The target is an ASCH domain-containing protein from Flavobacterium, and the binder is a nanobody. The surface it covers is built largely from strands, with F81, Y83, L65 and V78 offering a greasy, aromatic patch and R63 a positive charge. A helix carrying N87, Y90, I91, V93 and N94 runs along one side, and the loop residues E79 and E84 add negative charge. The structures and the binding outcomes described here are all computed estimates, which only experiments could confirm.

Residues are numbered sequentially along each chain shown, not by an antibody numbering scheme.

Target sequence: MLLTFSKQKFEDLIKKNIKQHTIRADKTNRWKAGNSIQFWNGNPRNTRGKMKPYQFGNAIVDRVLPIEIYPNENKIIVENFTYEKENLDYIAVNDGFDNWEEMKTFFTENFTGKLIIWKDCSWL

Starting binder sequence: QVQLVESGGGLVQAGGSLRLSCVVSGSISDQYVMGWYRQAPGKQRELVAAILSIGSTYYVDSVKGRFTISKDNAKKTVYLQMNSLKPEDTADYFCNLQYGPSGKYSVWGQGTQVTVSS

Here is the predicted structure of the unmutated complex.
Amino acid sequence: MLLTFSKQKFEDLIKKNIKQHTIRADKTNRWKAGNSIQFWNGNPRNTRGKMKPYQFGNAIVDRVLPIEIYPNENKIIVENFTYEKENLDYIAVNDGFDNWEEMKTFFTENFTGKLIIWKDCSWL
Amino acid sequence: QVQLVESGGGLVQAGGSLRLSCVVSGSISDQYVMGWYRQAPGKQRELVAAILSIGSTYYVDSVKGRFTISKDNAKKTVYLQMNSLKPEDTADYFCNLQYGPSGKYSVWGQGTQVTVSS
């Protein structure tokens, strides 16, 4: 299964083990623990740009957890645990943002989806 | 009903290593945040490192590359491995656990002293 990232900073942060998860809508519940992951810089299906998409690594899905993001209430809920205050920065940094304030610029409205956590990374 | 007991503090020379342990007693939720904090005399308590039940870790800049937080679920223990210790790491070290529905429960240990001599 493919995880695509549009920004170079996310590849760098994943390789440094600073970005340790990603958040996706996963409306069809296709992500499961044990699934293979391919990490891609750029979308391999999008050929109209001059950027060449490339795979930079592989991993295995460790866990898939339900997540709800409430940016205007300054809270994130993962499996009935509410992250608030400084704990929001922990989630944000591990998702590849500088802090919760930056994460809110990406999640501007209430969002429901999946927190995808990987293990056993290897780099190409 | 949840209690935290820290151990592993002591006196060590600069450049040395210590491993702190935080043993959790009692029943906790599947989701939690465990953190190591420190407080030097005359200073505010500050975060050192955190580990989330999801496995993610967070470190303050002053300890990145030197300290490692980890957990052993079978022993209900969270560790802080401290390497390349400096005199400025001298402090009381406390573990904190946030747990329960909505993360509403918070408990602190009593602390363990770390002293780093030059």

In the starting model, the binder's second CDR loop lies at the centre. Its L52 packed against the target's Y83 and Y90, I54 against L65 and I117, and Y58 against Y90 and V93. The backbones of S53 and I54 hydrogen-bonded to R63. From the first CDR, V33 met F81, Y83 and Y90, while Q31 hydrogen-bonded to E79. From the third, Q98 hydrogen-bonded to N87. This design was the first template, the version on which the next substitution was made.

**Trial 1: Y32I**

The substitution Y32I exchanged an aromatic residue of the first CDR for a smaller aliphatic one. Y32 had made only slight contact with the target's F81 and Y83. With Y32I adopted, the target was predicted to be held more tightly, and the variant became the template. I32 packed properly against F81 and Y83, and nearby S53 gained a hydrogen bond to Y83, although Q31 lost its contacts with E79 and F81. A compact hydrophobic side chain probably suits this greasy patch better than the larger, partly polar tyrosine.

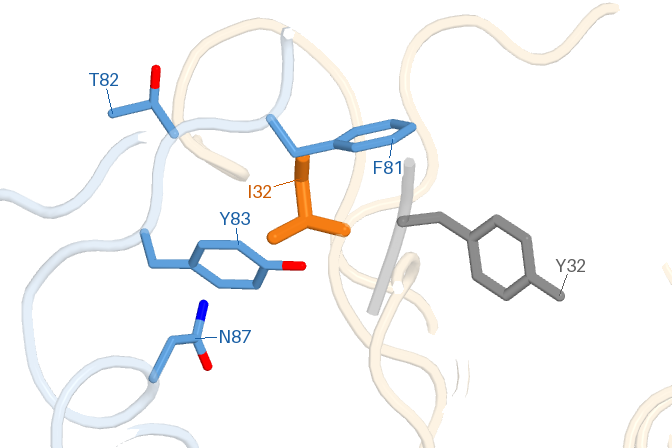
Y32I beside the target's F81, T82, Y83 and N87, with the old side chain in gray, the new one in orange and the target's residues in blue. Here and below, any dashes link polar atoms that lie close in one sampled model; the text goes by what most predictions agree on, which may be fewer bonds.

**Trial 2: V33I**

Next to it, V33 packed against N87 and Y90 on the target's helix. V33I added one carbon to that side chain. The binder bearing V33I was predicted to underperform the running best, so the template was kept. I33 touched the same two residues, and the contacts do not explain the loss. The extra bulk may fit poorly in a space that valine already filled.

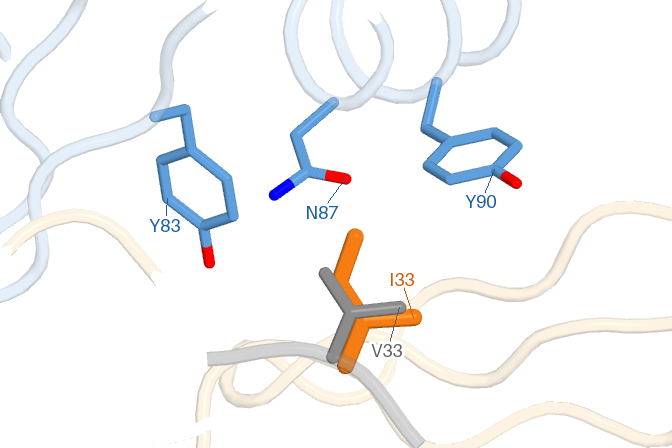
V33I beside the target's Y83, N87 and Y90.

**Trial 3: I32S**

I32S placed a small polar residue where I32 had packed against F81 and Y83. In complex with the target, this variant was modelled as a much weaker binder, and the template did not change. S32 only grazed F81, and the neighbouring S53 lost its packing on the same residue. The likely reason is that serine is too small and too polar to replace the hydrophobic contact.

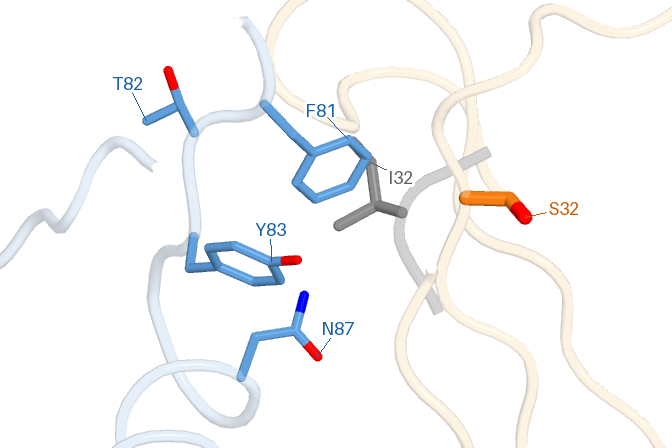
I32S beside the target's F81, T82, Y83 and N87.

**Trial 4: S102D**

In the third CDR, S102 packed against the target's T82 and E84. S102D gave this position a negative charge. With S102D present, the binder's hold on the target was expected to loosen, and the substitution was not carried forward. D102 made only faint contact with the same pair. Repulsion between its charge and that of E84 is a plausible cause.

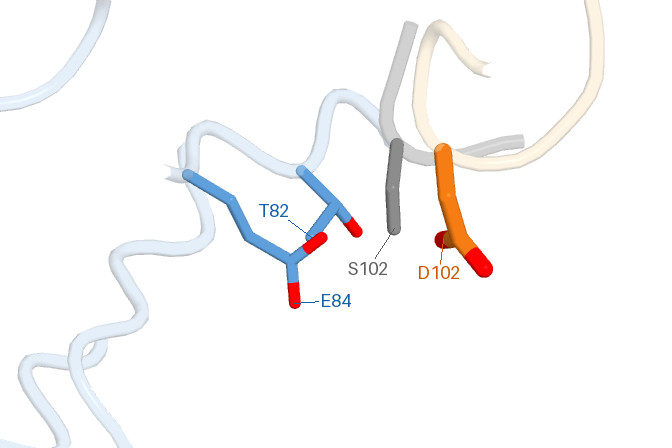
S102D beside the target's T82 and E84.

**Trial 5: S56I**

S56, in the second CDR, hydrogen-bonded to N94 on the target's helix. S56I gave up that polar group for a branched hydrophobic side chain. The predicted interaction between the target and the S56I variant benefited greatly, and this design became the new template, carrying both Y32I and S56I. I56 packed against H21, I91 and N94. Hydrophobic burial, notably against I91, probably outweighed the lost hydrogen bond, along with those that T57 had made to Q20.

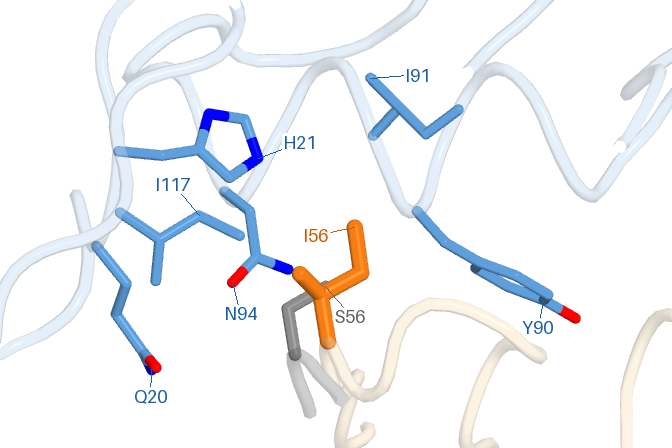
S56I beside the target's Q20, H21, Y90, I91, N94 and I117.

**Trial 6: L52V**

L52 packed against Y83, Y90 and I91, bridging the target's strand and helix. L52V shortened it. The computed verdict was a binder likely much looser than the running best, and L52 was retained. V52 still met Y83 and Y90 but no longer reached I91, and I56 lost its own contact with I91. The shorter side chain probably leaves this hydrophobic junction underfilled.

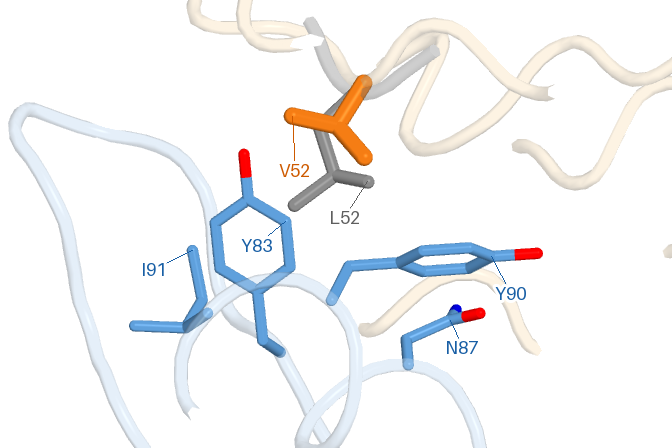
L52V beside the target's Y83, N87, Y90 and I91.

**Trial 7: I32H**

At position 32, I32 now packed against Y83. I32H introduced a ring that is also polar. Were I32H adopted, the target was predicted to be held far more weakly, so the template stood. H32 made only marginal contact with F81. Q31 regained a hydrogen bond to E79, but S53 lost its packing on F81 and L52 its contact with I91. Histidine's polarity is probably a poor match for this hydrophobic patch.

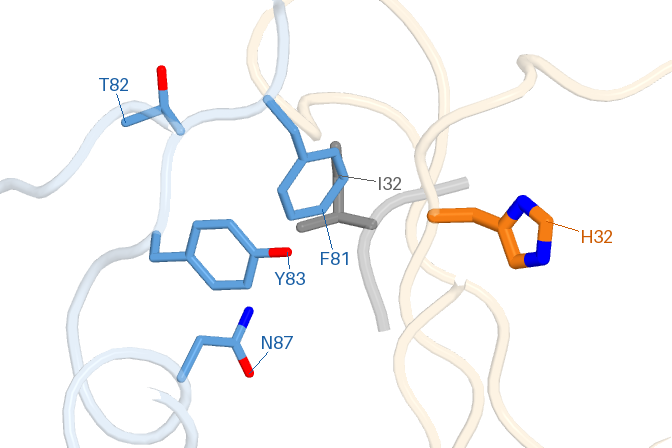
I32H beside the target's F81, T82, Y83 and N87.

**Trial 8: I32W**

I32W tested a large aromatic side chain in place of the isoleucine that packed against Y83. The binder bearing it was predicted to underperform the running best, and I32 was kept. W32 merely skimmed F81. Q31 gained a hydrogen bond to the backbone of V78, yet the contacts of S53 with F81 and of L52 with I91 disappeared. Tryptophan is hydrophobic enough, so its size is the likelier problem.

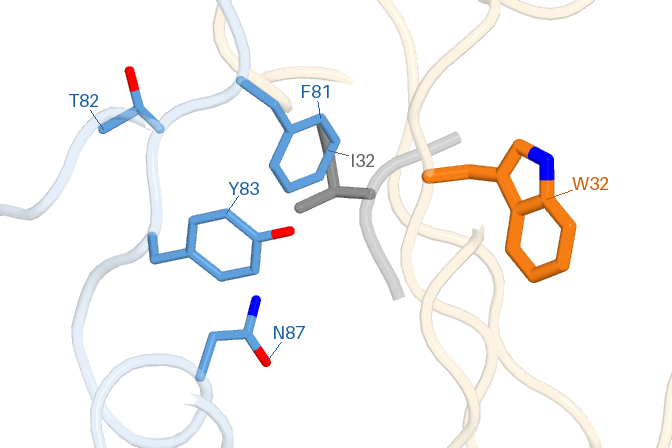
I32W beside the target's F81, T82, Y83 and N87.

**Trial 9: Y58K**

Y58 packed against Y90 and V93 on the target's helix. Y58K replaced its aromatic ring with a flexible, positively charged chain. Modelled in complex with the target, the variant appeared to be a much weaker binder, and it was set aside. K58 kept its contact with Y90 but lost V93. A charged chain is probably a poor substitute for a ring against these hydrophobic neighbours.

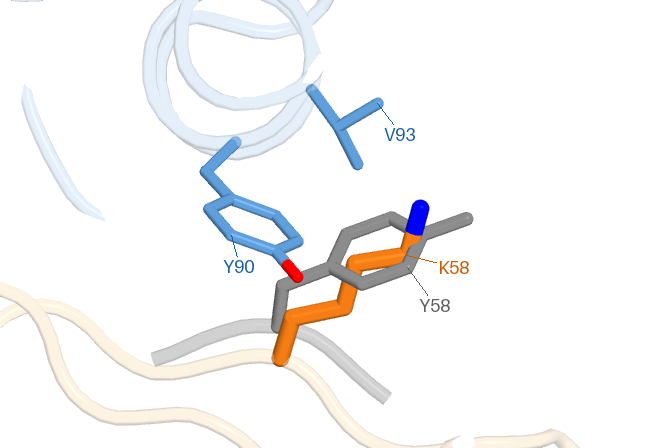
Y58K beside the target's Y90 and V93.

**Trial 10: I54L**

I54 was deeply engaged, packing against L65, V78, F81 and Y83 while its backbone hydrogen-bonded to R63 and Y83. I54L kept the size and greasiness but moved the branch point. With I54L present, the binder's hold was predicted to loosen markedly, and the template remained in place. L54 lost both its packing and its backbone hydrogen bond to Y83. The shape of isoleucine, rather than its hydrophobicity alone, seems to matter here.

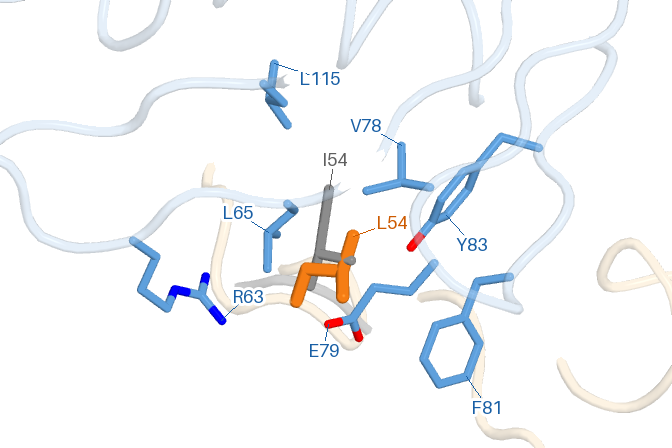
I54L beside the target's R63, L65, V78, E79, F81, Y83 and L115.

**Trial 11: Y58L**

Y58L also removed the ring that packed against Y90 and V93, this time leaving a hydrophobic side chain. The predicted interaction with the target suffered badly, and Y58 stayed. L58 touched the same two residues, so the list of contacts does not account for the drop. An aliphatic chain may simply pack less well than an aromatic ring against Y90.

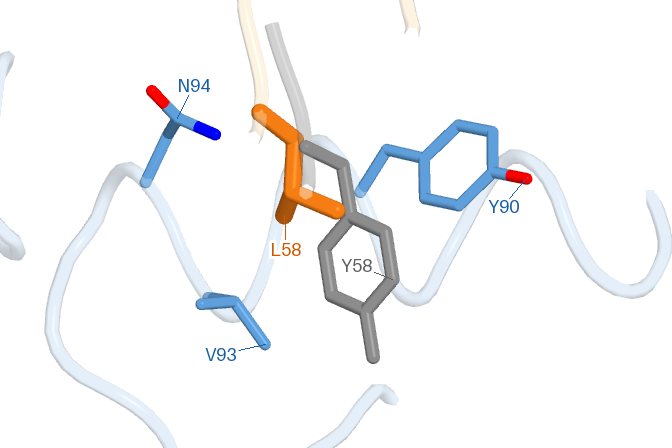
Y58L beside the target's Y90, V93 and N94.

**Trial 12: S53K**

S53 packed against F81 and hydrogen-bonded to Y83. S53K substituted a long, charged side chain. The computed outcome was a binder likely looser than the running best, and the template was unchanged. K53 still packed against F81, but the hydrogen bond to Y83 was gone, which may account for the loss.

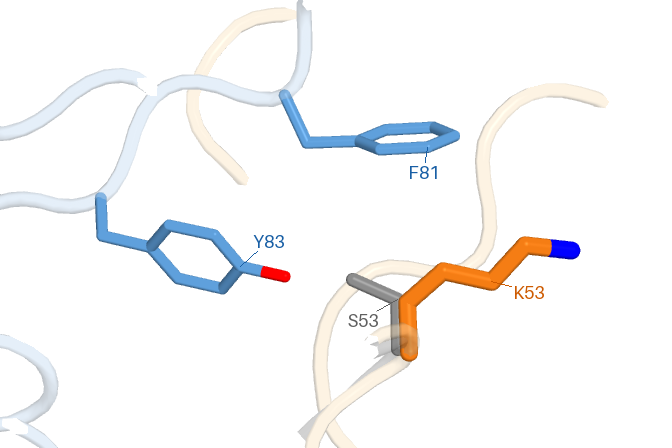
S53K beside the target's F81 and Y83.

**Trial 13: I56R**

I56 packed against H21, I91 and N94. I56R put a long, positively charged side chain there. With I56R adopted, the target was predicted to be held far more weakly, and I56 was kept. The model could not place R56 reliably, so its new contacts are unknown. The loss of hydrophobic packing is the probable cause.

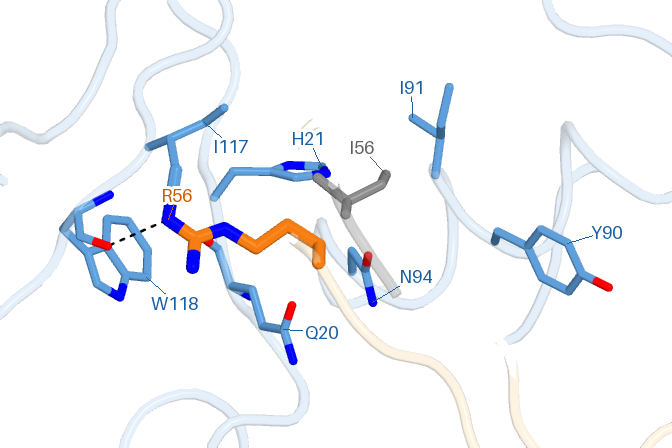
I56R beside the target's Q20, H21, Y90, I91, N94, I117 and W118.

**Trial 14: I32T**

I32T kept a branched side chain at position 32, where I32 packed against Y83, but made it smaller and more polar. The binder bearing I32T was predicted to underperform the running best, and the template was retained. T32 made only light contact with F81, T82 and Y83. Branching alone seems insufficient without isoleucine's greasy bulk.

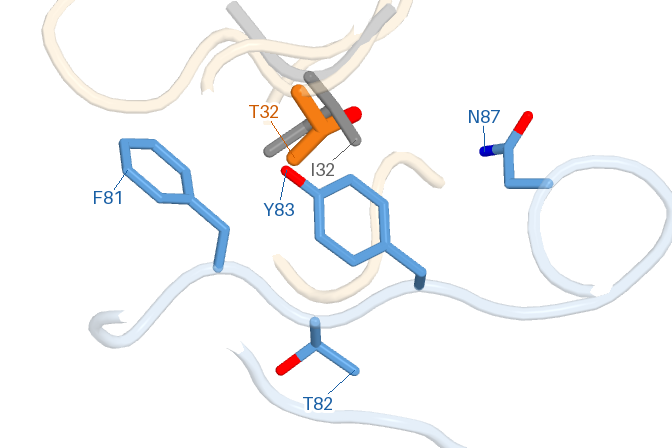
I32T beside the target's F81, T82, Y83 and N87.

**Trial 15: Y58I**

Y58I offered Y90 and V93 a branched aliphatic side chain in place of the tyrosine ring. Modelled with the target, the variant was seemingly a much weaker binder, and Y58 remained. I58 still packed against both residues. As with the other aliphatic side chain tried here, the missing ring is the likely reason, though the contacts themselves do not show it.

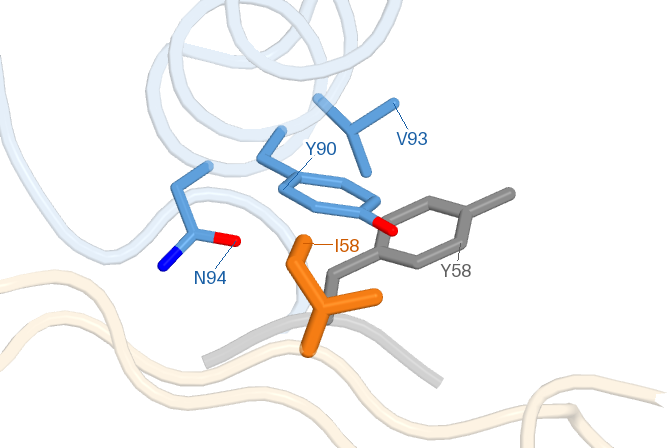
Y58I beside the target's Y90, V93 and N94.

**Trial 16: Y58F**

Y58F removed only the hydroxyl group and left the ring that packed against Y90 and V93. With Y58F present, the binder's hold on the target was predicted to stay about the same, and the template was not replaced. F58 packed against the same two residues. The ring therefore appears to supply most of what this position contributes, with the hydroxyl adding little.

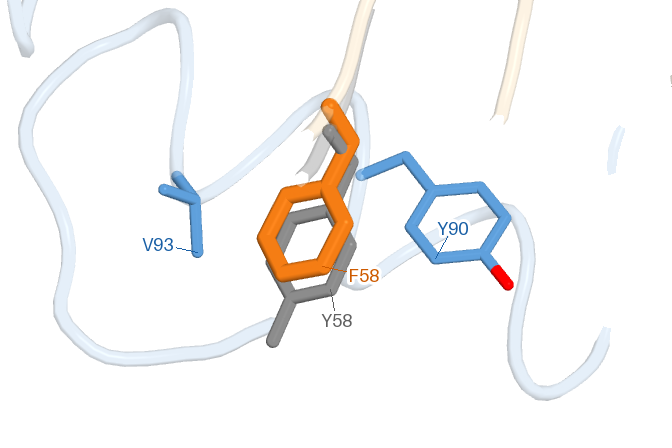
Y58F beside the target's Y90 and V93.

**What this target wants from a binder**

The best design overall was the template set in trial 5, which differs from the start by Y32I and S56I. It was predicted to bind far more tightly than the starting design.

Final binder sequence: QVQLVESGGGLVQAGGSLRLSCVVSGSISDQIVMGWYRQAPGKQRELVAAILSIGITYYVDSVKGRFTISKDNAKKTVYLQMNSLKPEDTADYFCNLQYGPSGKYSVWGQGTQVTVSS

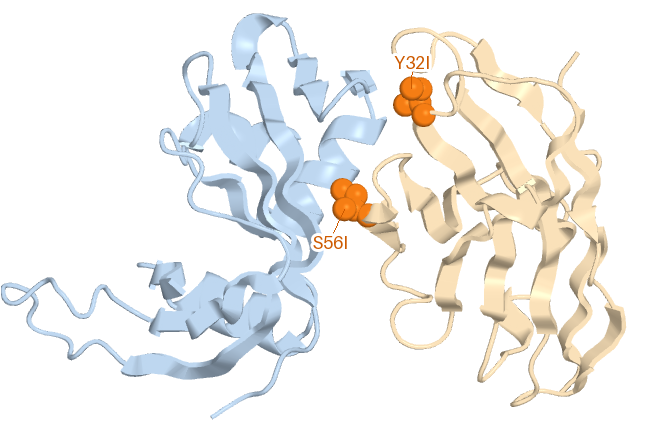
The whole final complex, with the target in pale blue, the binder in pale orange, and the side chains of I32 and I56, which differ from the start, as orange spheres.

The predictions favor a mostly hydrophobic second CDR, closely shaped to the target. Position 56 calls for a greasy side chain against H21, I91 and N94; serine was weaker there, and arginine much weaker than isoleucine. Position 52 needs the full length of leucine to reach I91, and position 54 the particular shape of isoleucine among L65, V78, F81 and Y83. Position 58 needs an aromatic ring against Y90 and V93, and either tyrosine or phenylalanine serves.

In the first CDR, position 32 favors isoleucine near F81 and Y83 over smaller polar residues and over larger or polar rings. Valine is preferred to isoleucine at position 33, for reasons the contacts leave unclear. Small polar serines suit position 53, beside F81 and Y83, and position 102, beside T82 and E84. Lysine at 53 and aspartate at 102 were the only replacements tried, so those two lessons are narrower. The changes to avoid are charge or polarity set against the greasy patch, negative charge near E84, and hydrophobic swaps that ignore shape.